# Replacements at a Greasy, Charge-Edged Site on a Bacterial Nuclease

The target is a nuclease from a Gammaproteobacteria bacterium, and the site studied here poses a mixed chemical problem. Its middle is nonpolar: L59 and F62 on a helix, I100 on a strand, and L102 and V105 nearby. Around that patch lie the acids E54 and E55, the bases K65 and K115, and the polar residues N58, N108 and N109. A binder must cover the greasy middle while meeting charge and polarity at its edges. The binder was a 71-residue helical miniprotein. Its structures and the binding effects described below were all computed, and none was measured.

Target sequence: MLAKSIYKIEAVKNIYSGDDLILLLDLGHDGLYRLTRCRLVGVDAPSTFNNDNEEAINLKNFVSKALNSSSDAYVEVSSYLNNSWLVTLYTKDKETQAYISLNQVLINNGYVFNKRPR

Starting binder sequence: DEEEEAIRRFFREAMRRVLELYANGVSYSEIEKKVVDRIDRYLKKNGLGDSEEGKRRVKSLKWFLSVLSSN

Computed backbone of the complex, before any changes:
Amino acid sequence: MLAKSIYKIEAVKNIYSGDDLILLLDLGHDGLYRLTRCRLVGVDAPSTFNNDNEEAINLKNFVSKALNSSSDAYVEVSSYLNNSWLVTLYTKDKETQAYISLNQVLINNGYVFNKRPR
Amino acid sequence: DEEEEAIRRFFREAMRRVLELYANGVSYSEIEKKVVDRIDRYLKKNGLGDSEEGKRRVKSLKWFLSVLSSN
């Protein structure tokens, strides 16, 4: 049975692509933080490995801007894997003051896995 | 499902276009007008204009644009 765990994002340490980040997470135990590689569950962002993929770079920069422009963001962890955590990333919409899922926004705009494995 | 994949590709291309225009310094209002109008026409042409999926996708794109305009 999946246990849902929610952690505040204290800092964004690195963004490798639109779905692959390193975040400093507040574990909620009196200043206990974890530097954590996070993958956005359900999201298939294009790779930035090839520097001439303009779409991948622009999406990475957008994700960076979305996180840096919000003072209130958190993750909900779906899986605690050894090399990365699979997460849903929530950020606050400045206009509505409601939390929105960055994962769902990306999925709704076509950055989603198809049903066939690649 | 080929229809779902075609819709997914259309919205990804629309998002790619939004990001490209933003990176080239095009104003938020001009991006919104051009891209949202194109999406609305696509949805109407494909019978999706009143669908909850179409509405959700457009709303997500508008949020994307609002993030770009907030700085």
């Amino acid at each position: 049975m999946l246990a849902k765990s929610i952690y505040k994002i204290e800092a964004v340490k690195n963004i490798y692509s639109g779905d692959d980040l390193i975040l400093l997470l507040d574990l909620g135990h009196d200043g206990l933080y974890r530097l954590t590689r996070c993958r956005l569950v359900g999201v298939d962002a294009p790779s930035t490995f090839n520097n001439d993929n303009e779409e991948a770079i622009n999406l990475k920069n957008f994700v960076s801007k979305a996180l840096n422009s919000s003072s209130d963001a958190y993750v909900e962890v779906s899986s605690y894997l050894n090399n990365s955590w699979l997460v849903t990333l929530y950020t606050k919409d400045k206009e509505t003051q409601a939390y929105i899922s960055l994962n769902q926004v990306l999925i709704n705009n076509g950055y989603v896995f198809n049903k066939r494995p690649r | 499902d080929e229809e779902e994949e075609a819709i997914r590709r259309f919205f990804r291309e629309a998002m790619r276009r939004v990001l490209e225009l933003y990176a080239n310094g095009v104003s938020y209002s001009e991006i919104e007008k051009k891209v949202v109008d194109r999406i609305d026409r696509y949805l109407k042409k494909n019978g999706l204009g009143d669908s909850e999926e179409g509405k959700r996708r457009v709303k997500s794109l508008k949020w994307f644009l609002s993030v770009l305009s907030s700085n």

The starting binder met this site with helix 1, helix 3 and the loop at its C-terminal end. Each round below was compared with the working design, which at first was this starting sequence.

## 1. R8E and A23L

Both replacements fell on helix 1. R8 packed against the target's G110 and V112, with the base K115 in the neighborhood, while A23 made only slight contact with N58. R8E reversed a charge, and A23L enlarged a small nonpolar side chain. The pair scored far below the working design, which was kept. The binder was no longer placed with confidence, so no new contacts can be described. An acid near K115 should not be unwelcome on charge alone, so the loss remains unexplained, and the two changes were not separated.

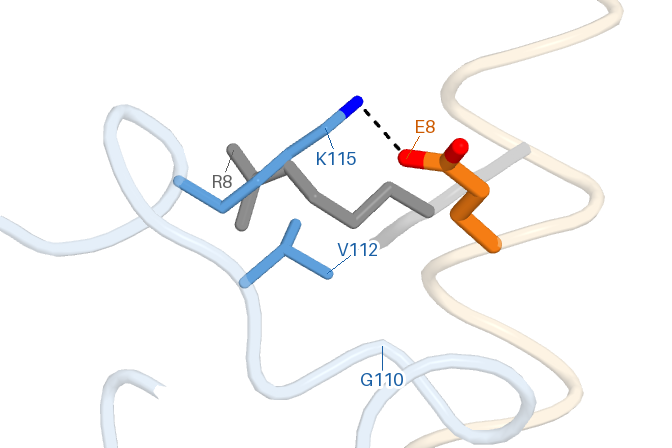
R8E in close-up, with the old side chain in gray, the new one in orange and target residues G110, V112 and K115 in blue. Throughout, dashed lines are the polar contacts of just the one model drawn; some don't hold up in repeat predictions, and the text doesn't count them.

## 2. F11L and R57F

F11, on helix 1, lightly touched the target's N108 and N109. R57, on helix 3, used its side chain to hydrogen-bond the backbone of N108. F11L kept a nonpolar group but removed the ring; R57F exchanged a charged side chain for an aromatic one. Predicted binding was much weaker, and the working design stood. The modelled placement became unreliable. Phenylalanine cannot make the hydrogen bond that R57 made, which may have contributed, though F11L could also have been responsible.

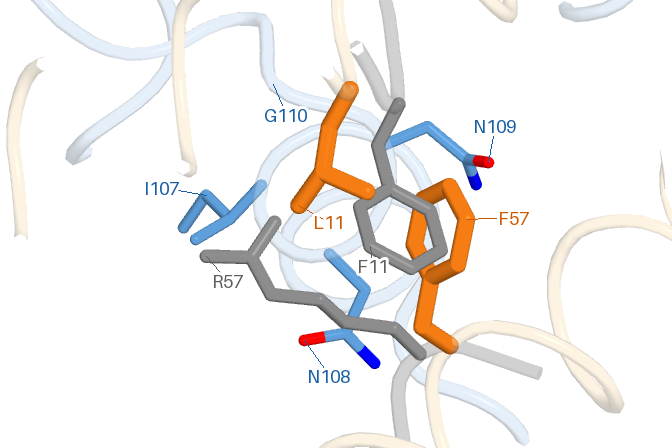
R57F and F11L beside target residues I107, N108, N109 and G110.

## 3. Y22F

Y22, on helix 1, packed against the target's K65 and hydrogen-bonded to it. Y22F removed the hydroxyl and kept the ring. Predicted affinity was essentially unchanged, so the working design was not altered. F22 made only light contact with K65. The lost hydrogen bond probably contributed little by itself, perhaps because it lay at the polar edge of the site.

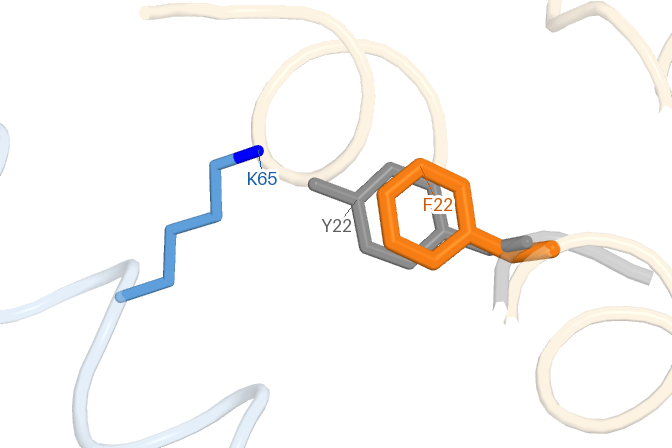
Y22F beside target residue K65.

## 4. R12Q and L68Y

R12, on helix 1, formed a salt bridge with the target's E55 and packed on G110 and Y111. L68, on helix 3, packed on F62. R12Q left a polar but uncharged side chain, and L68Y introduced a larger aromatic one with a hydroxyl. Together they were predicted to diminish binding severely, and neither was carried forward. No dependable arrangement at the site remained. Glutamine cannot form a salt bridge with E55, a likely part of the cost, but L68Y may have shared the blame.

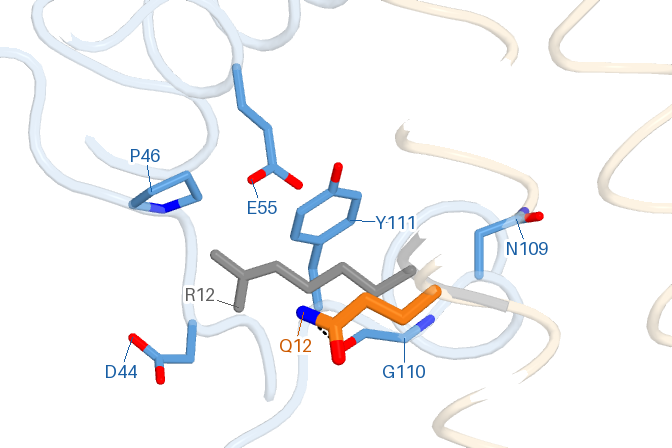
R12Q beside target residues D44, P46, E55, N109, G110 and Y111.

## 5. R12K and E20R

Two helix 1 positions changed. R12 still held its salt bridge with E55 and its packing on G110 and Y111, while E20 sat close to E54, an acid near an acid. R12K preserved the positive charge, and E20R reversed a negative one. The pair scored below the working design, which therefore remained in place. The predicted pose lost its certainty. Charge alone would not have forecast this, since both new residues were positive beside target acids. The contacts offer no explanation, and the pair does not show which change did the harm.

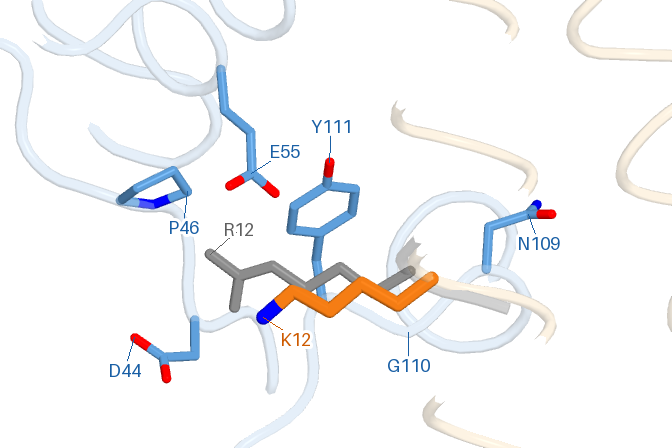
R12K beside target residues D44, P46, E55, N109, G110 and Y111.

## 6. F64N

F64, on helix 3, packed against F62, V105 and L106 in the nonpolar part of the site. F64N put a small polar amide there. Predicted affinity was far lower, and F64 was retained. The binder could not be positioned confidently. The likely reason is polarity: asparagine offers little to greasy neighbors and gives up some of its contact with water when buried.

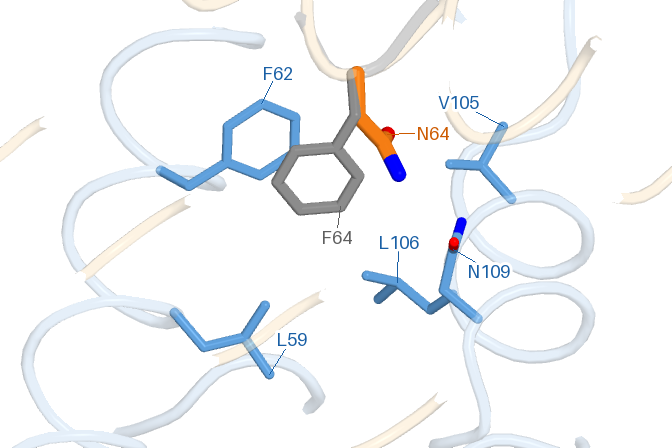
F64N, laid onto the earlier design's pose, beside target residues L59, F62, V105, L106 and N109.

## 7. L19N

L19, on helix 1, packed on N58, L59 and F62, covering the nonpolar middle from the other helix. L19N replaced its hydrocarbon side chain with an amide of similar size. Predicted binding was weaker, and L19 stayed. The model did not settle on a trustworthy pose. Loss of nonpolar character against L59 and F62 is the probable cause, as the size hardly changed.

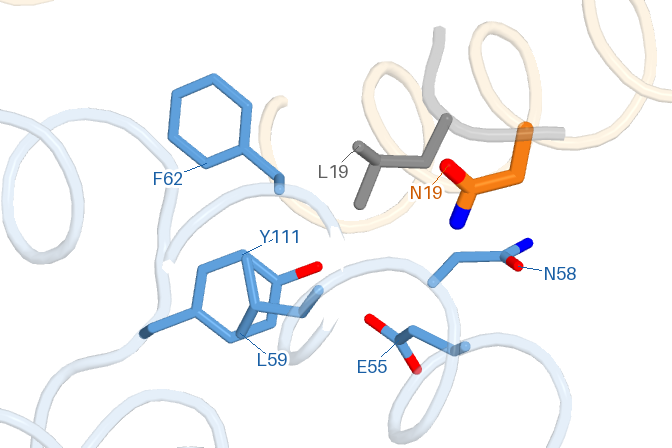
L19N, laid onto the earlier design's pose, beside target residues E55, N58, L59, F62 and Y111.

## 8. E5M and N71H

E5, near the start of helix 1, had no steady contact with the target. N71, at the C-terminal end, packed on K65. E5M brought in a long nonpolar side chain, and N71H a ring. The two together scored level with the working design, which was left unchanged. M5 now packed on N114, while H71 lost steady contact. Y22 no longer hydrogen-bonded to K65, but the backbone of S70 did. These small exchanges at the rim may have offset one another.

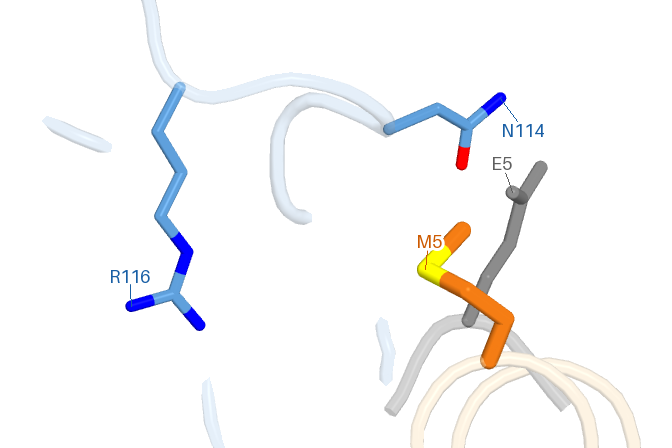
E5M beside target residues N114 and R116.

## 9. S60A

S60, on helix 3, packed on V105 and N108 and hydrogen-bonded to N108. S60A removed the hydroxyl and little else. The prediction showed no meaningful change in binding, so serine was kept. A60 still packed on V105 and N108, and the hydrogen bond to K65 again passed from Y22 to the backbone of S70. The preserved packing may explain why the missing hydroxyl cost so little.

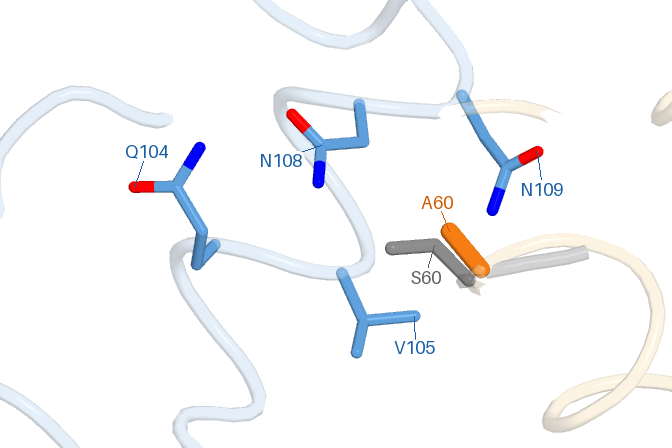
S60A beside target residues Q104, V105, N108 and N109.

## 10. R12H

R12 was replaced again, this time alone. Its salt bridge with E55 and packing on G110 and Y111 were exchanged for the shorter ring of histidine, which is mostly uncharged at neutral pH. R12H was predicted to diminish binding, and the arginine remained. Confidence in the modelled complex was lost. A weaker positive charge opposite E55 is a reasonable explanation.

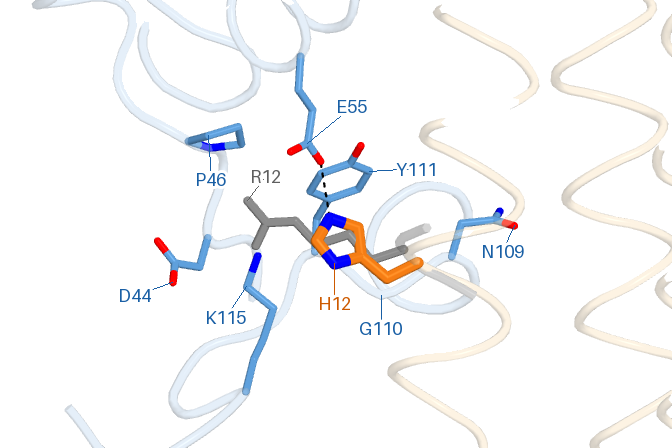
R12H beside target residues D44, P46, E55, N109, G110, Y111 and K115.

## 11. R12M

The same arginine, with the same contacts to E55, G110 and Y111, was next replaced by methionine, which is long and flexible but neutral. R12M scored far below the working design and was not adopted. Once more, no reliable pose emerged. Methionine could still have offered packing, so the missing charge opposite E55 is the likelier problem.

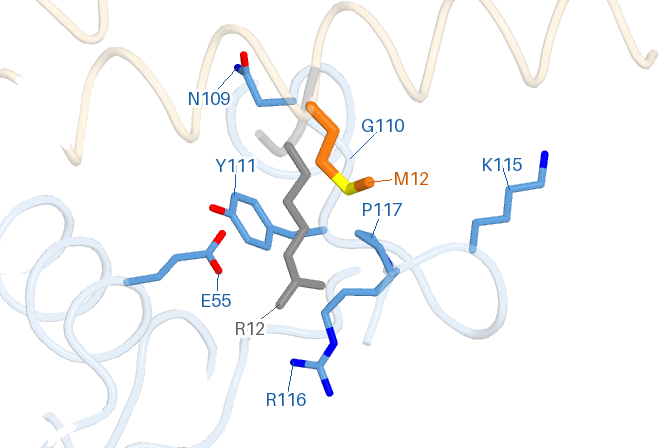
R12M beside target residues E55, N109, G110, Y111, K115, R116 and P117.

## 12. L61I and V67Y

Both positions were on helix 3. L61 lightly touched N109, and V67 packed on F62 and A66. L61I changed only the shape of a nonpolar side chain, whereas V67Y added a bulky ring and a hydroxyl. Predicted binding was far weaker, leaving the working design in place. The predicted complex was no longer well defined. The added bulk of tyrosine beside F62 and A66 is a plausible cause, but L61I was never tested apart from it.

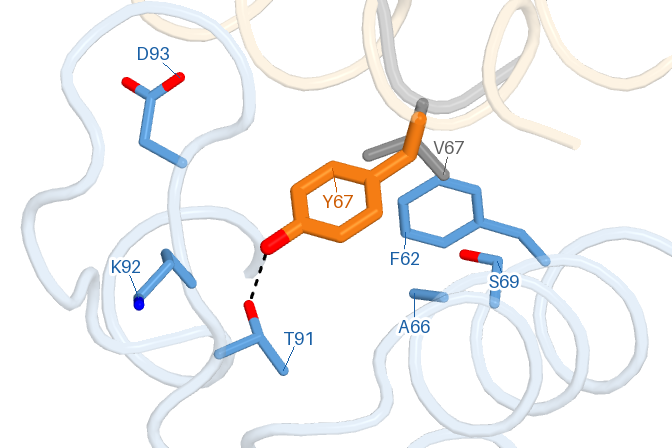
V67Y beside target residues F62, A66, S69, T91, K92 and D93.

## 13. F64W

F64, still packed on F62, V105 and L106, was replaced by the larger aromatic tryptophan. F64W gave about the same predicted affinity, so phenylalanine was kept. W64 retained all three contacts and added L59 and N109. The extra contact brought no predicted gain; perhaps the bulk that supplied it also carried a cost.

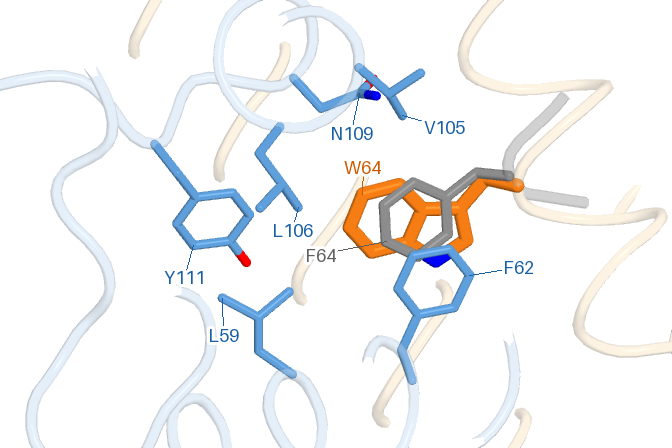
F64W beside target residues L59, F62, V105, L106, N109 and Y111.

## 14. A23L and S70Y

A23, on helix 1, lightly touched N58, and S70, in the C-terminal loop, lightly touched S69. A23L added nonpolar bulk, and S70Y added a large aromatic side chain. The combination was predicted to diminish binding greatly, and the working design persisted. The complex lost its confident placement. Both replacements enlarged small side chains, so crowding is possible, but the responsible position cannot be identified.

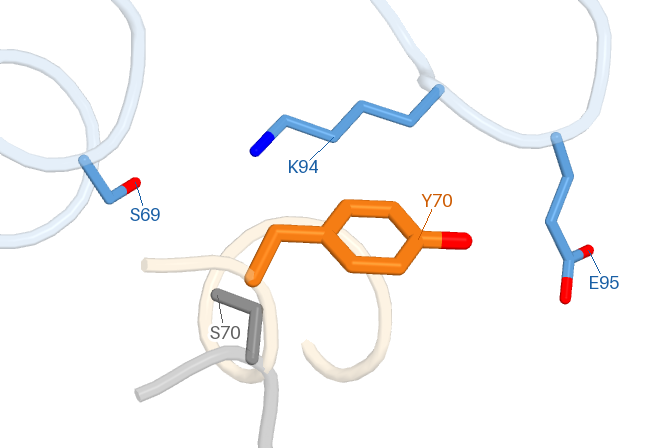
S70Y beside target residues S69, K94 and E95.

## 15. F11W and F64Q

F11 made its light contact with N108 and N109 from helix 1, and F64 packed on F62, V105 and L106 from helix 3. F11W enlarged one ring, while F64Q replaced the other with a polar amide. The pair scored far below the working design, and both phenylalanines stayed. No secure pose was found. A polar group facing F62 and V105 probably hurt, although F11W may have contributed.

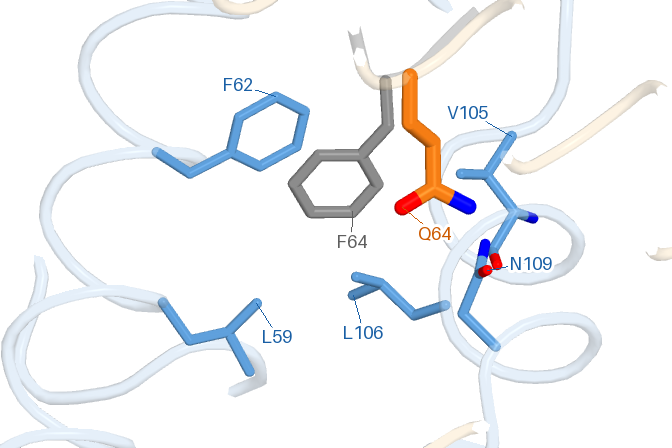
F64Q, laid onto the earlier design's pose, beside target residues L59, F62, V105, L106 and N109.

## 16. F64L

Here F64, with its packing on F62, V105 and L106, gave way to leucine, which is nonpolar but smaller and has no ring. F64L was predicted to boost binding by a large margin, and it became part of the working design. L64 packed on F62 alone, while M15 gained contact with F62. The backbone of S70 now hydrogen-bonded to K65, and Y22 did not. Fewer contacts at position 64 do not explain the gain; a smaller nonpolar side chain may simply have fitted better.

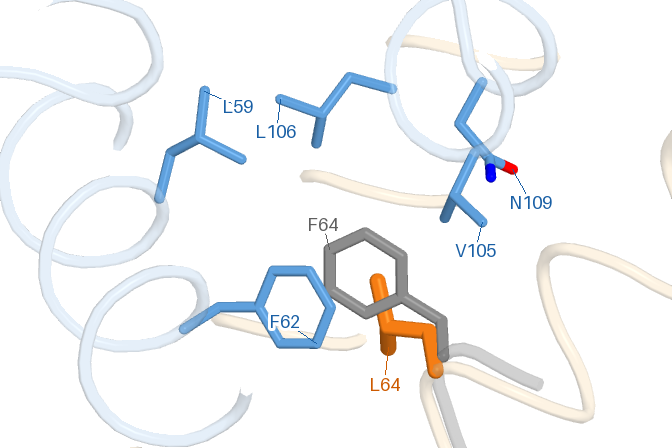
F64L beside target residues L59, F62, V105, L106 and N109.

## 17. M15T and R57Q

In the new working design, M15 on helix 1 packed on F62, N109 and Y111. R57 on helix 3 packed on N108 and hydrogen-bonded its backbone. M15T introduced a smaller, partly polar side chain, and R57Q removed a charge. Predicted binding was stronger, and both were carried forward. T15 kept N109 and Y111 but lost F62, which W63 now packed on; Q57 kept its packing on N108 without the hydrogen bond. The L68 backbone gained a hydrogen bond to K65, while R8 and F11 lost contacts with G110 and N109. This mixed exchange does not explain the improvement or divide the credit.

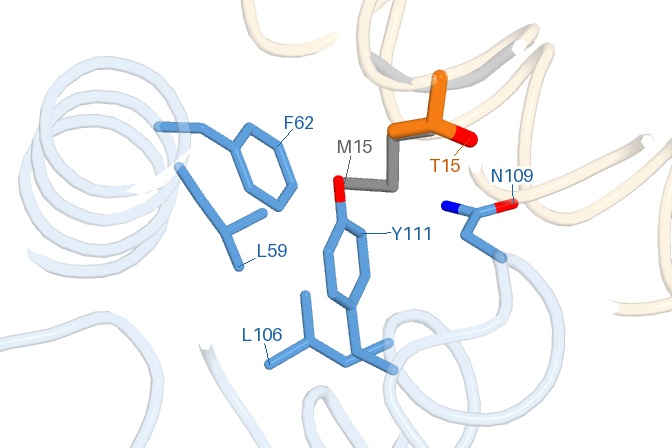
M15T beside target residues L59, F62, L106, N109 and Y111.

## 18. S60N and S70D

S60 packed on V105 and N108 and hydrogen-bonded to N108; the backbone of S70 hydrogen-bonded to K65. S60N brought a larger amide, and S70D a negative charge. Predicted affinity was far lower, so both serines stayed. N60 hydrogen-bonded to N109 and the backbone of V105, but lost N108. D70 kept the backbone bond to K65 and added a salt bridge with K94. These contacts look favorable, so they do not account for the loss.

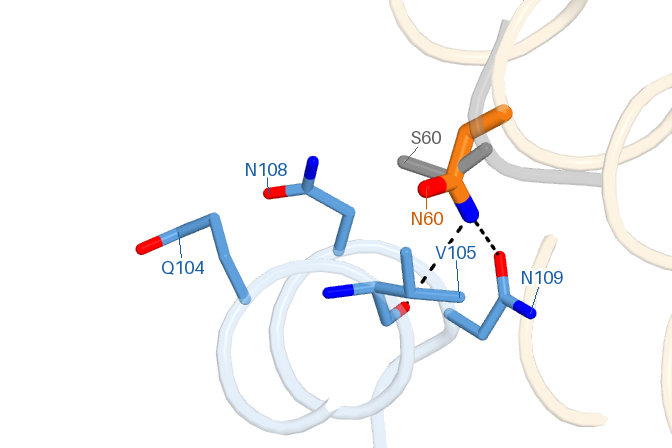
S60N beside target residues Q104, V105, N108 and N109.

## The best design and what the site favors

The best design carried F64L, M15T and R57Q, and its predicted binding was far stronger than that of the starting binder.

Final binder sequence: DEEEEAIRRFFREATRRVLELYANGVSYSEIEKKVVDRIDRYLKKNGLGDSEEGKRQVKSLKWLLSVLSSN

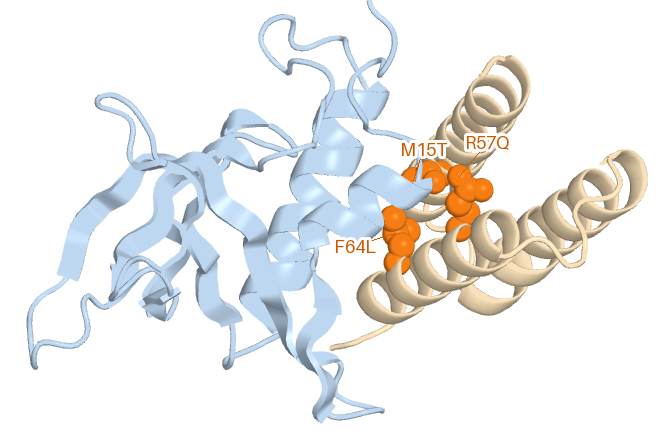
The whole final complex, with the target in pale blue, the binder in pale orange and the side chains that differ from the start as orange spheres.

The predictions favored a nonpolar center. Position 64 wanted a nonpolar side chain of moderate size: leucine was much better than phenylalanine, tryptophan merely matched phenylalanine, and asparagine was much worse. Glutamine also failed there, though alongside F11W. Position 19 favored leucine over asparagine. W63 was never varied, but its broad packing on F62, T91, I100, L102 and V105 makes it a sensible residue to keep.

At position 12, facing E55, arginine was preferred. Histidine and methionine each lost when tested alone; glutamine and lysine lost only in pairs, so their own costs are less certain.

The edges were more forgiving in places. Y22 could lose its hydroxyl, and S60 could become alanine, with little predicted change. T15 with Q57 was favored as a pair, but neither has been credited alone. Caution is also warranted about A23L, V67Y, L68Y and the S60N and S70D pair, all of which appeared only in losing combinations. Above all, the predictions advise against polar groups in the greasy center, against giving up the arginine facing E55, and against counting added contacts as proof of better binding.